The target is an MmcQ/YjbR family DNA-binding protein from Phenylobacterium.

Target sequence: MATIDDVRRLALSLPETAEAPHFAKTSFRVSARIFATWADGQPLMLKLEPEDQANLVADDPARIAPVPGVWGRRGCTFIQLESLEPERLETLVRLAWAATAPKRLHKSLGRA

Starting nanobody, numbered sequentially along the chain: QVQLQESGGGLVQAGGSLRLSCAASGRTFNIDLMGWFRQAPGKEREFVAAINWSDGTTYDADSVKGRFAISRDNAKNTVYLQMNSLKPEDTAVYYCAATRAFFEGNHIYFKEYWGQGTQVTVSS

Modelled complex:
């Protein structure tokens, strides 16, 4: 079972990544750019590349859905953490991080 | 590109009520969050309440929960803060704030906009 604490642990392990407030939500930022937001009682929001989003939504529509409207068309994606496998969560967080991170950081991440 | 105009501040006795308004104008079509912060003298600015523009979800700080209510007028790009059961510790400059999304290629960026502030003074 995945929780926001799992997201926090995964995100904060990534280069130049920090957690900071975003109004009433928390956010995860790489080089100050937001790639994830969350508030208690709501699904995790990840900013994914639109192509990755489309593939993930098709594969797991019960847990993964685009944000409605223009936000979703630009890659903002709701993730239901309940019953999500840990390896799947890690993949999603890494994809969101990579979609927003400066290119120079992609090599420093490596393949863990 | 977004201008925020607050109104409704003033002096009120403890236990009283005030209603703040904030109207957004300019390029307002991609507002993400809109709401209120406050800053008392010698203290850091703190979150008070916000509303998610796309779905209407509201957020309140614990210090004001049950006493303040945020609402909006969709047609006017306006948020309201109804402040009830006011206490002297609620005395502060109240700032309207909004975030707006921008798109550059496939990347989404957020920018914050702030009003000038309105003084709320609660006397004991």
């Amino acid at each position: 079972m995945a929780t926001i604490d799992d997201v926090r642990r995964l995100a904060l392990s990534l280069p130049e990544t920090a957690e900071a407030p975003h109004f009433a939500k928390t956010s995860f930022r790489v080089s100050a750019r937001i790639f994830a937001t969350w508030a208690d009682g709501q699904p995790l929001m990840l900013k994914l590349e639109p192509e990755d989003q489309a593939n993930l939504v098709a594969d797991d529509p019960a847990r993964i859905a685009p944000v409605p409207g223009v936000w979703g068309r630009r890659g903002c994606t709701f993730i239901q953490l309940e019953s999500l496998e840990p390896e799947r969560l890690e993949t999603l967080v890494r994809l969101a991080w990579a979609a927003t991170a400066p290119k120079r950081l992609h090599k420093s991440l490596g393949r863990a | 590109q977004v201008q925020l105009q607050e109104s409704g501040g003033g002096l009120v006795q403890a236990g009283g009520s005030l209603r703040l308004s904030c109207a957004a104008s300019g390029r307002t079509f991609n507002i993400d969050l809109m709401g209120w912060f406050r800053q008392a003298p010698g203290k850091e600015r703190e979150f008070v309440a916000a509303i998610n523009w796309s779905d209407g979800t509201t957020y309140d700080a614990d210090s004001v929960k049950g006493r303040f209510a945020i609402s909006r007028d969709n047609a006017k790009n306006t948020v309201y803060l109804q402040m009830n059961s006011l206490k002297p510790e609620d005395t502060a400059v109240y700032y309207c704030a909004a975030t707006r999304a921008f798109f550059e290629g496939n990347h989404i960026y957020f920018k914050e906009y702030w009003g000038q502030g309105t003084q709320v003074t609660v006397s004991s």

Every structure and binding outcome here is a computational prediction, and none comes from an assay.

Which way does A98R+I108Y, in the binder's CDR3, shift affinity for the target?

Result: Downward; affinity likely drops. Neither the variant nor the starting nanobody docks convincingly, so contacts cannot explain the difference. The starting nanobody remains the template, the design on which new edits are made.

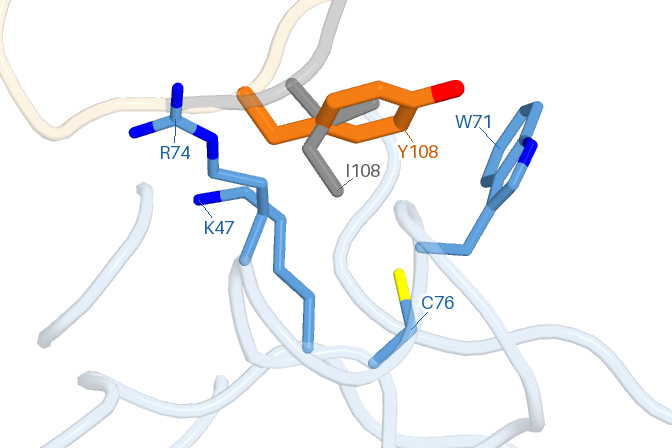
Binder edit I108Y near target K47, W71, R74 and C76, with the old side chain gray, the new one orange and target residues blue. Only one of the repeated predictions is pictured each time, with dashes for its possible hydrogen bonds; a bond that most other predictions lack is treated as absent in the text.

True or false: T99S+H107Y, in CDR3, strengthens binding.

Result: True; predicted binding improves. A credible pose emerges, with binder S99 against target F23. Binder Y107 hydrogen-bonds to target R33 and rests on R33 and T100, plausibly because its broad ring suits arginine's flat surface. This comparison cannot separate the edits, and both enter the template.

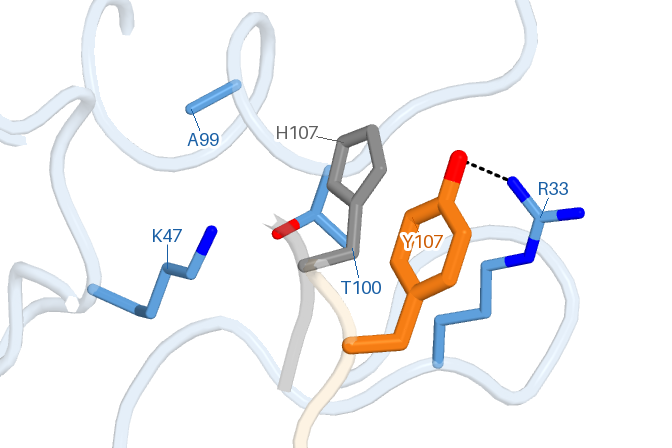
H107Y beside target R33, K47, A99 and T100.

Does G35Y+E112L, in CDR1 and CDR3, leave binding increased, decreased or unchanged?

Result: Decreased sharply, by prediction, with no reliable pose. In the template, binder G35 grazes target F23 and binder E112 lies against it. Tyrosine may crowd a space that glycine leaves open, though either edit could be responsible. Both are dropped.

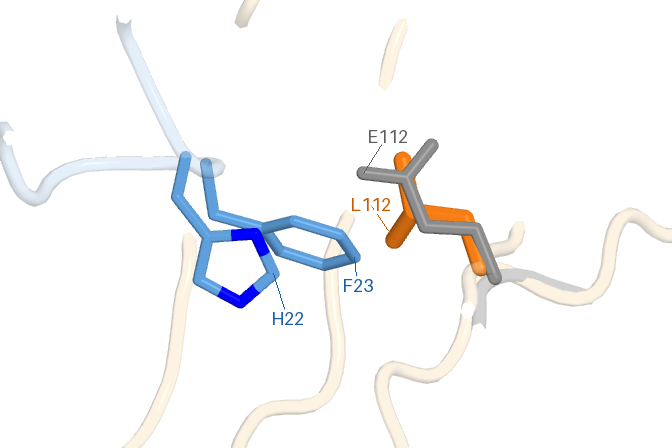
E112L overlaid on the template's pose, near target H22 and F23.

Does the CDR3 variant F110E retain less affinity than the template?

Result: No, it is predicted to hold much more. Phenylalanine lay against target H22 and I34; glutamate keeps the H22 contact, hydrogen-bonds to it and forms a salt bridge with target R29. Charge pairing probably suits this basic patch better than a nonpolar ring.

Binder I108 also settles against target I34 and gains a backbone-to-backbone hydrogen bond with it, while framework F47 meets target F23. Binder Y107 loses its hydrogen bond and E112 its F23 contact. F110E joins the template.

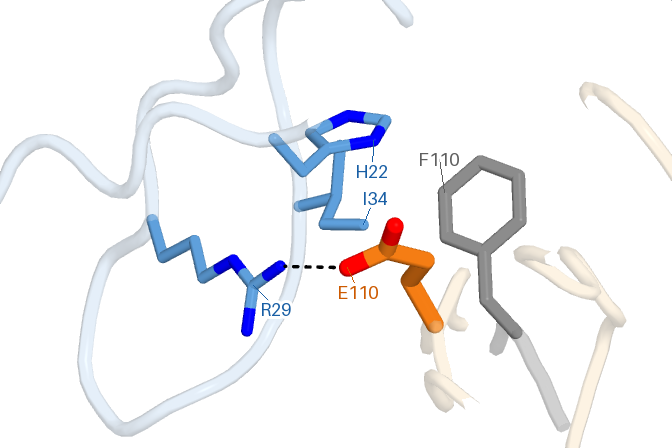
F110E among target H22, R29 and I34.

In which direction does F102L, in CDR3, move affinity?

Result: Downward; affinity likely falls. Phenylalanine only brushes target W71, and leucine makes no lasting contact. Despite some new contacts elsewhere, binder D32 and L33 lose their hold on target K25, and binder F103 trades target W71 for V70. The ring may help shape the loop, and the template keeps it.

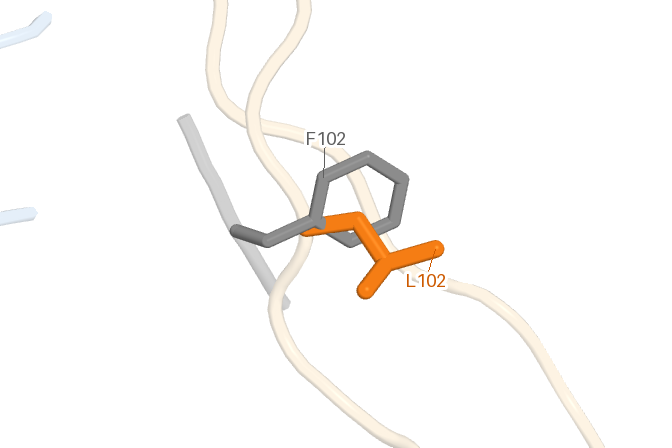
F102L with the old binder laid onto the new pose, and no target residue close enough to draw.

True or false: Y107F, in CDR3, tightens binding.

Result: False; modelled binding is essentially unchanged. Both rings rest on target R33 and T100, suggesting that the hydroxyl adds little. The template keeps tyrosine.

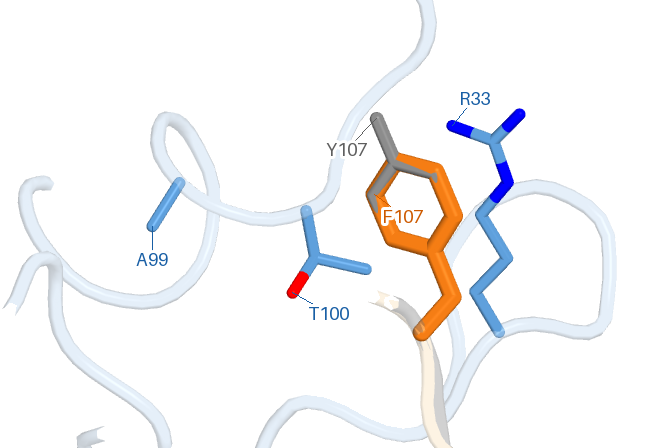
Y107F beside target R33, A99 and T100.

How should the effect of A97F+F103D+N106Y, all in CDR3, be classified?

Result: A large predicted decrease, with no dependable pose. In the template, binder A97 touches target F23, binder F103 lies on target W71 and R74, and the backbone of binder N106 hydrogen-bonds to target K47. Crowding at 97 or losing the ring at 103 could each hurt. None of the edits is kept.

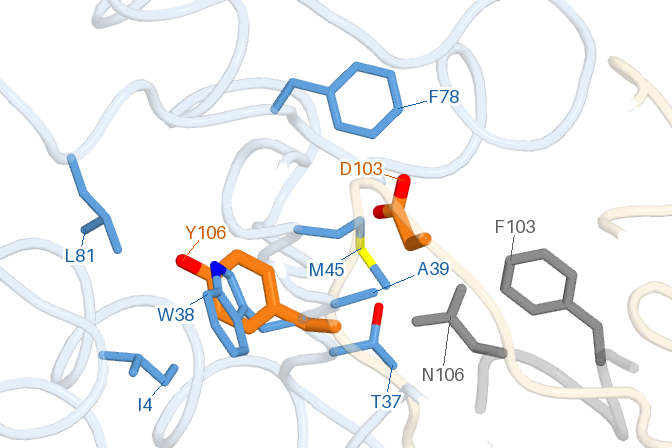
N106Y and F103D overlaid on the template's pose, with target residues including T37, W38, A39 and M45.

Does L33N+G105A, in CDR1 and CDR3, leave less affinity than the template has?

Result: Yes, it is expected to retain less. Leucine touches target F23 and K25, whereas asparagine reaches only F23. Alanine loses glycine's backbone hydrogen bond to target R74, although binder E104 picks one up. The binder's D32 salt bridge, F103 contact with target W71 and N106 hydrogen bond also disappear. The loss may reflect shifted loops, and the template stands.

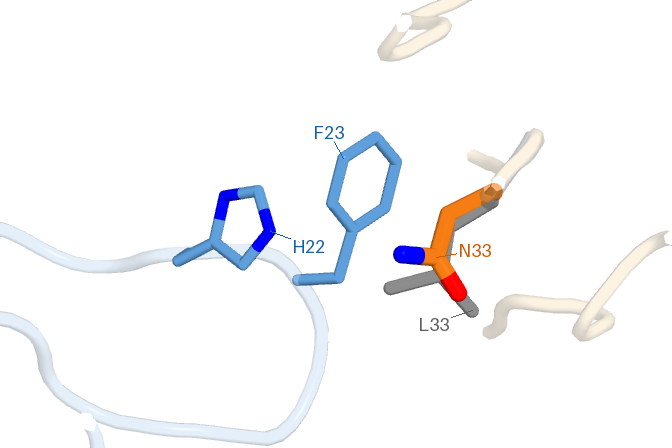
L33N near target H22 and F23, with the old binder laid onto the new pose.

Which way does Y107H+E110F, restoring two original CDR3 residues, push affinity?

Result: Downward; affinity likely declines. Histidine hydrogen-bonds to target R33 but leaves T100. Phenylalanine touches target H22, I34 and T37 but cannot pair with R29, and binder I108 loses its backbone bond to I34. This fits the earlier preference for glutamate, and the template is unchanged. The variant differs from the start only by T99S, so that edit apparently suffices for a pose.

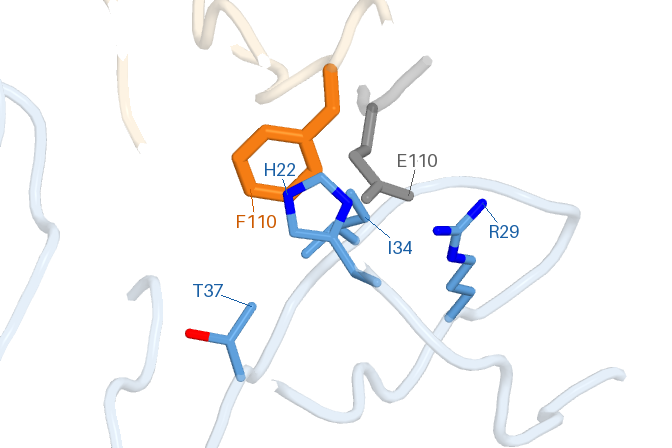
E110F among target H22, R29, I34 and T37.

True or false: G105K+I108L, in CDR3, improves binding.

Result: False; predicted binding stays about level. Lysine finds no stable partner, giving up glycine's bond to target R74. Leucine loses isoleucine's contact with target K47 but preserves the I34 backbone bond and the packing on I34 and W71. The lost contacts seem dispensable here. Neither edit is adopted.

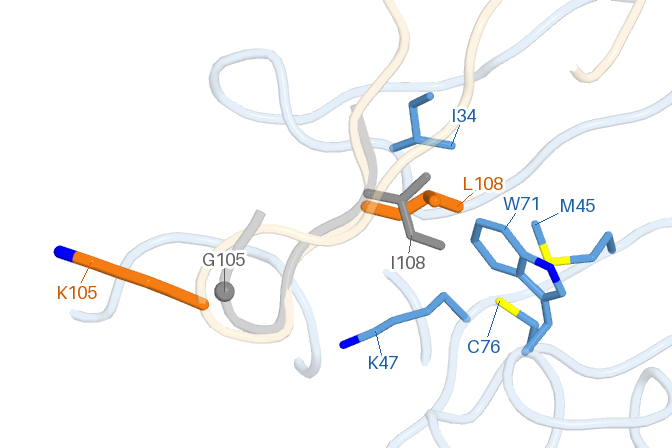
I108L and G105K with target I34, M45, K47, W71 and C76.

Is binding increased, decreased or unchanged by Y59F+A98S+N106H, in CDR2 and CDR3?

Result: Greatly decreased in the prediction, and the pose becomes uncertain. In the template, binder Y59 rests on target A24 and A39, binder A98 skims target F23, and binder N106 bonds to target K47 through its backbone. These contacts do not single out a cause. All three edits are discarded.

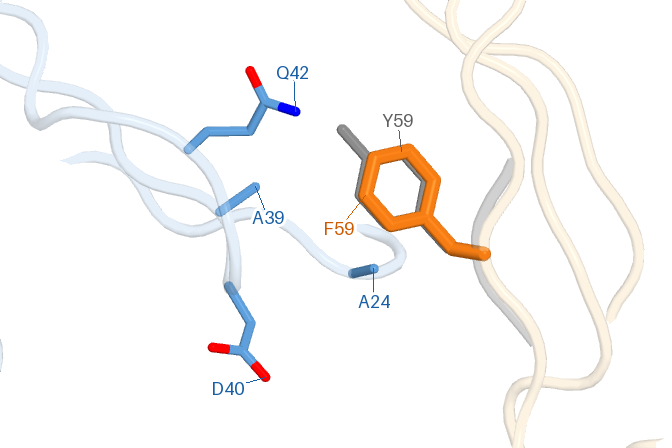
Y59F overlaid on the template's pose, near target A24, A39, D40 and Q42.

Does the CDR2 variant T57A have less affinity than the template?

Result: No, it is predicted to retain about the same. Threonine only just reaches target Q42, so alanine probably has little to lose. Binder S99 also slips off target F23 without evident cost. The template keeps threonine.

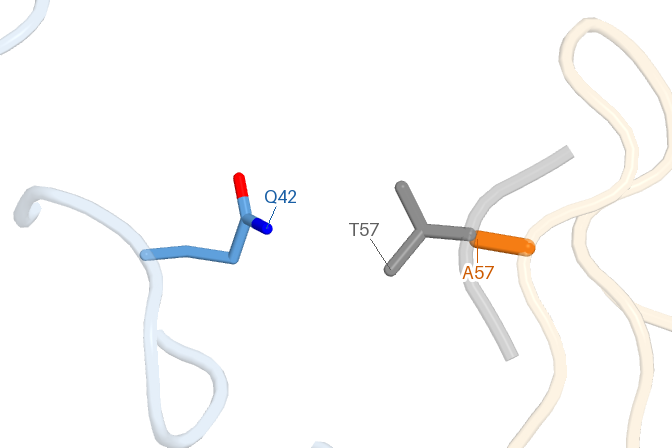
T57A near target Q42.

In which direction does G35L+F103M+N106L, in CDR1 and CDR3, shift affinity?

Result: Steeply downward; affinity likely drops, and no trustworthy pose remains. Leucine adds bulk near target F23, methionine replaces the ring on target W71 and R74, and binder 106 loses the asparagine whose backbone meets target K47. Each position has featured in an earlier large loss, but never alone. The template stays.

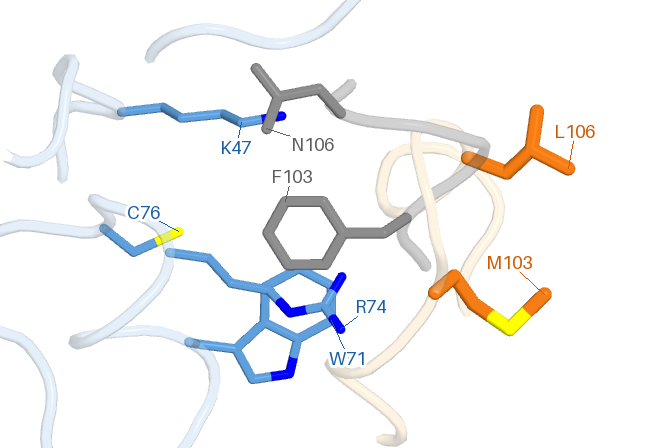
F103M and N106L with target K47, W71, R74 and C76.

True or false: Y107Q+I108L+Y109Q, in CDR3, strengthens binding.

Result: False; predicted binding gets much weaker, with no clear pose. Both binder tyrosines lie against target R33 in the template, flanking the residue bonded to target I34. Since I108L was tolerated earlier, losing one or both rings is the likelier cause. The variant is set aside.

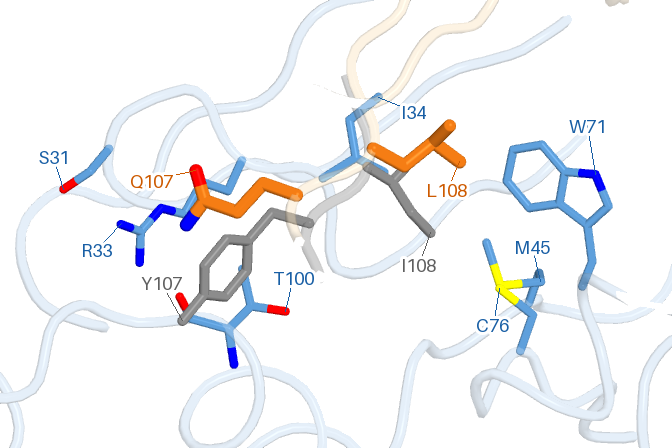
I108L and Y107Q overlaid on the template's pose, with target residues including R33, I34, W71 and T100.

How should the effect of S99L+I108L+E112I, in CDR3, be classified?

Result: Increased, as modelled. Serine at 99 touched target F23 and glutamate at 112 grazed target H22; leucine and isoleucine each press against both rings. Binder L108 keeps the target I34 and W71 contacts but loses K47. Elsewhere, binder N30, D32 and T57 gain contacts with target W71, K25 and Q42, respectively. Fuller nonpolar cover of H22 and F23 may explain the gain, though no edit is isolated. All three enter the template.

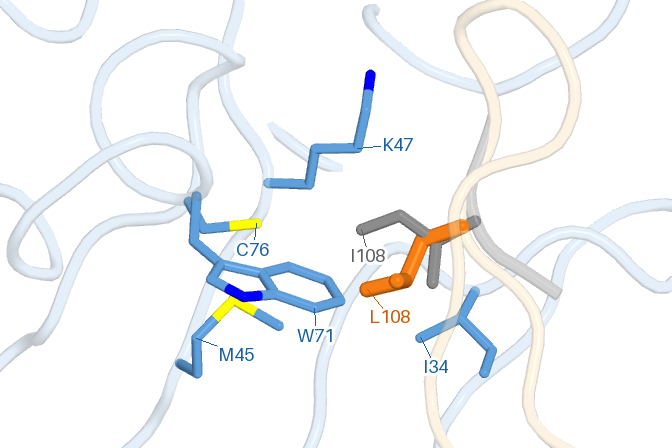
I108L among target I34, M45, K47, W71 and C76.

Does N30I+A101L+E110P, in CDR1 and CDR3, retain less affinity than the template?

Result: Yes, far less is predicted, and the variant docks unconvincingly. In the template, binder N30 rests on target W71, binder A101 brushes it, and binder E110 forms salt bridges with target K25 and R29. Proline removes that charge and constrains the backbone, a plausible cause, although the other edits may contribute. None is kept.

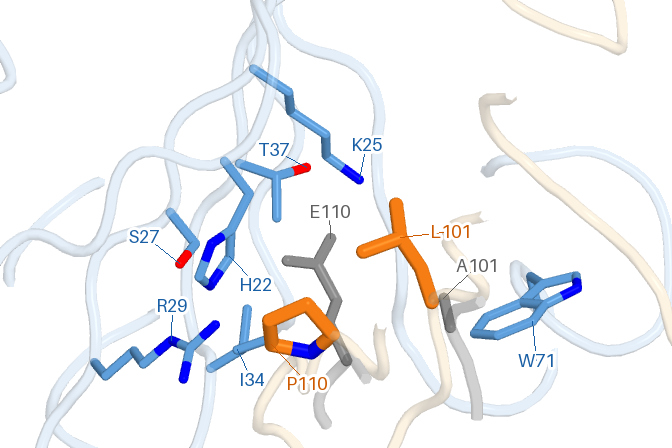
E110P and A101L overlaid on the template's pose, with target residues including K25, R29, I34 and W71.

The best design overall is the S99L+I108L+E112I variant, which differs from the start by T99L+H107Y+I108L+F110E+E112I. It is predicted to bind far better than the start, with moderate confidence in its interface.

Final sequence: QVQLQESGGGLVQAGGSLRLSCAASGRTFNIDLMGWFRQAPGKEREFVAAINWSDGTTYDADSVKGRFAISRDNAKNTVYLQMNSLKPEDTAVYYCAALRAFFEGNYLYEKIYWGQGTQVTVSS

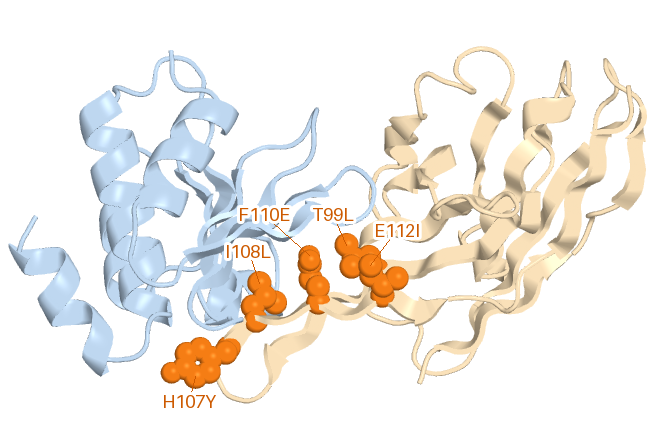
The whole final complex, with the target pale blue, the binder pale orange and side chains that differ from the start as orange spheres.

What does this target want from a binder?

The predictions most clearly favor glutamate at binder 110, facing target K25 and R29, with binder D32 also pairing with K25. They favor a nonpolar pocket around target F23, lined by binder L33, F37, F47, A50, A97, L99 and I112. Target R33 appears to suit aromatic rings: tyrosine or phenylalanine at binder 107, and tyrosine at 109. Between them, leucine or isoleucine at 108 packs on target I34 and W71 while its backbone bonds to I34. Binder F103 covers target W71 and R74, and CDR2 adds hydrogen bonds to target D40 and Q42.

The predictions disfavor phenylalanine at binder 110 and leucine at 102. Less certainly, because these edits came only in combinations, they advise against bulk at 35 or 97, proline at 110, and replacing binder L33, F103, N106 or the pair of rings at 107 and 109.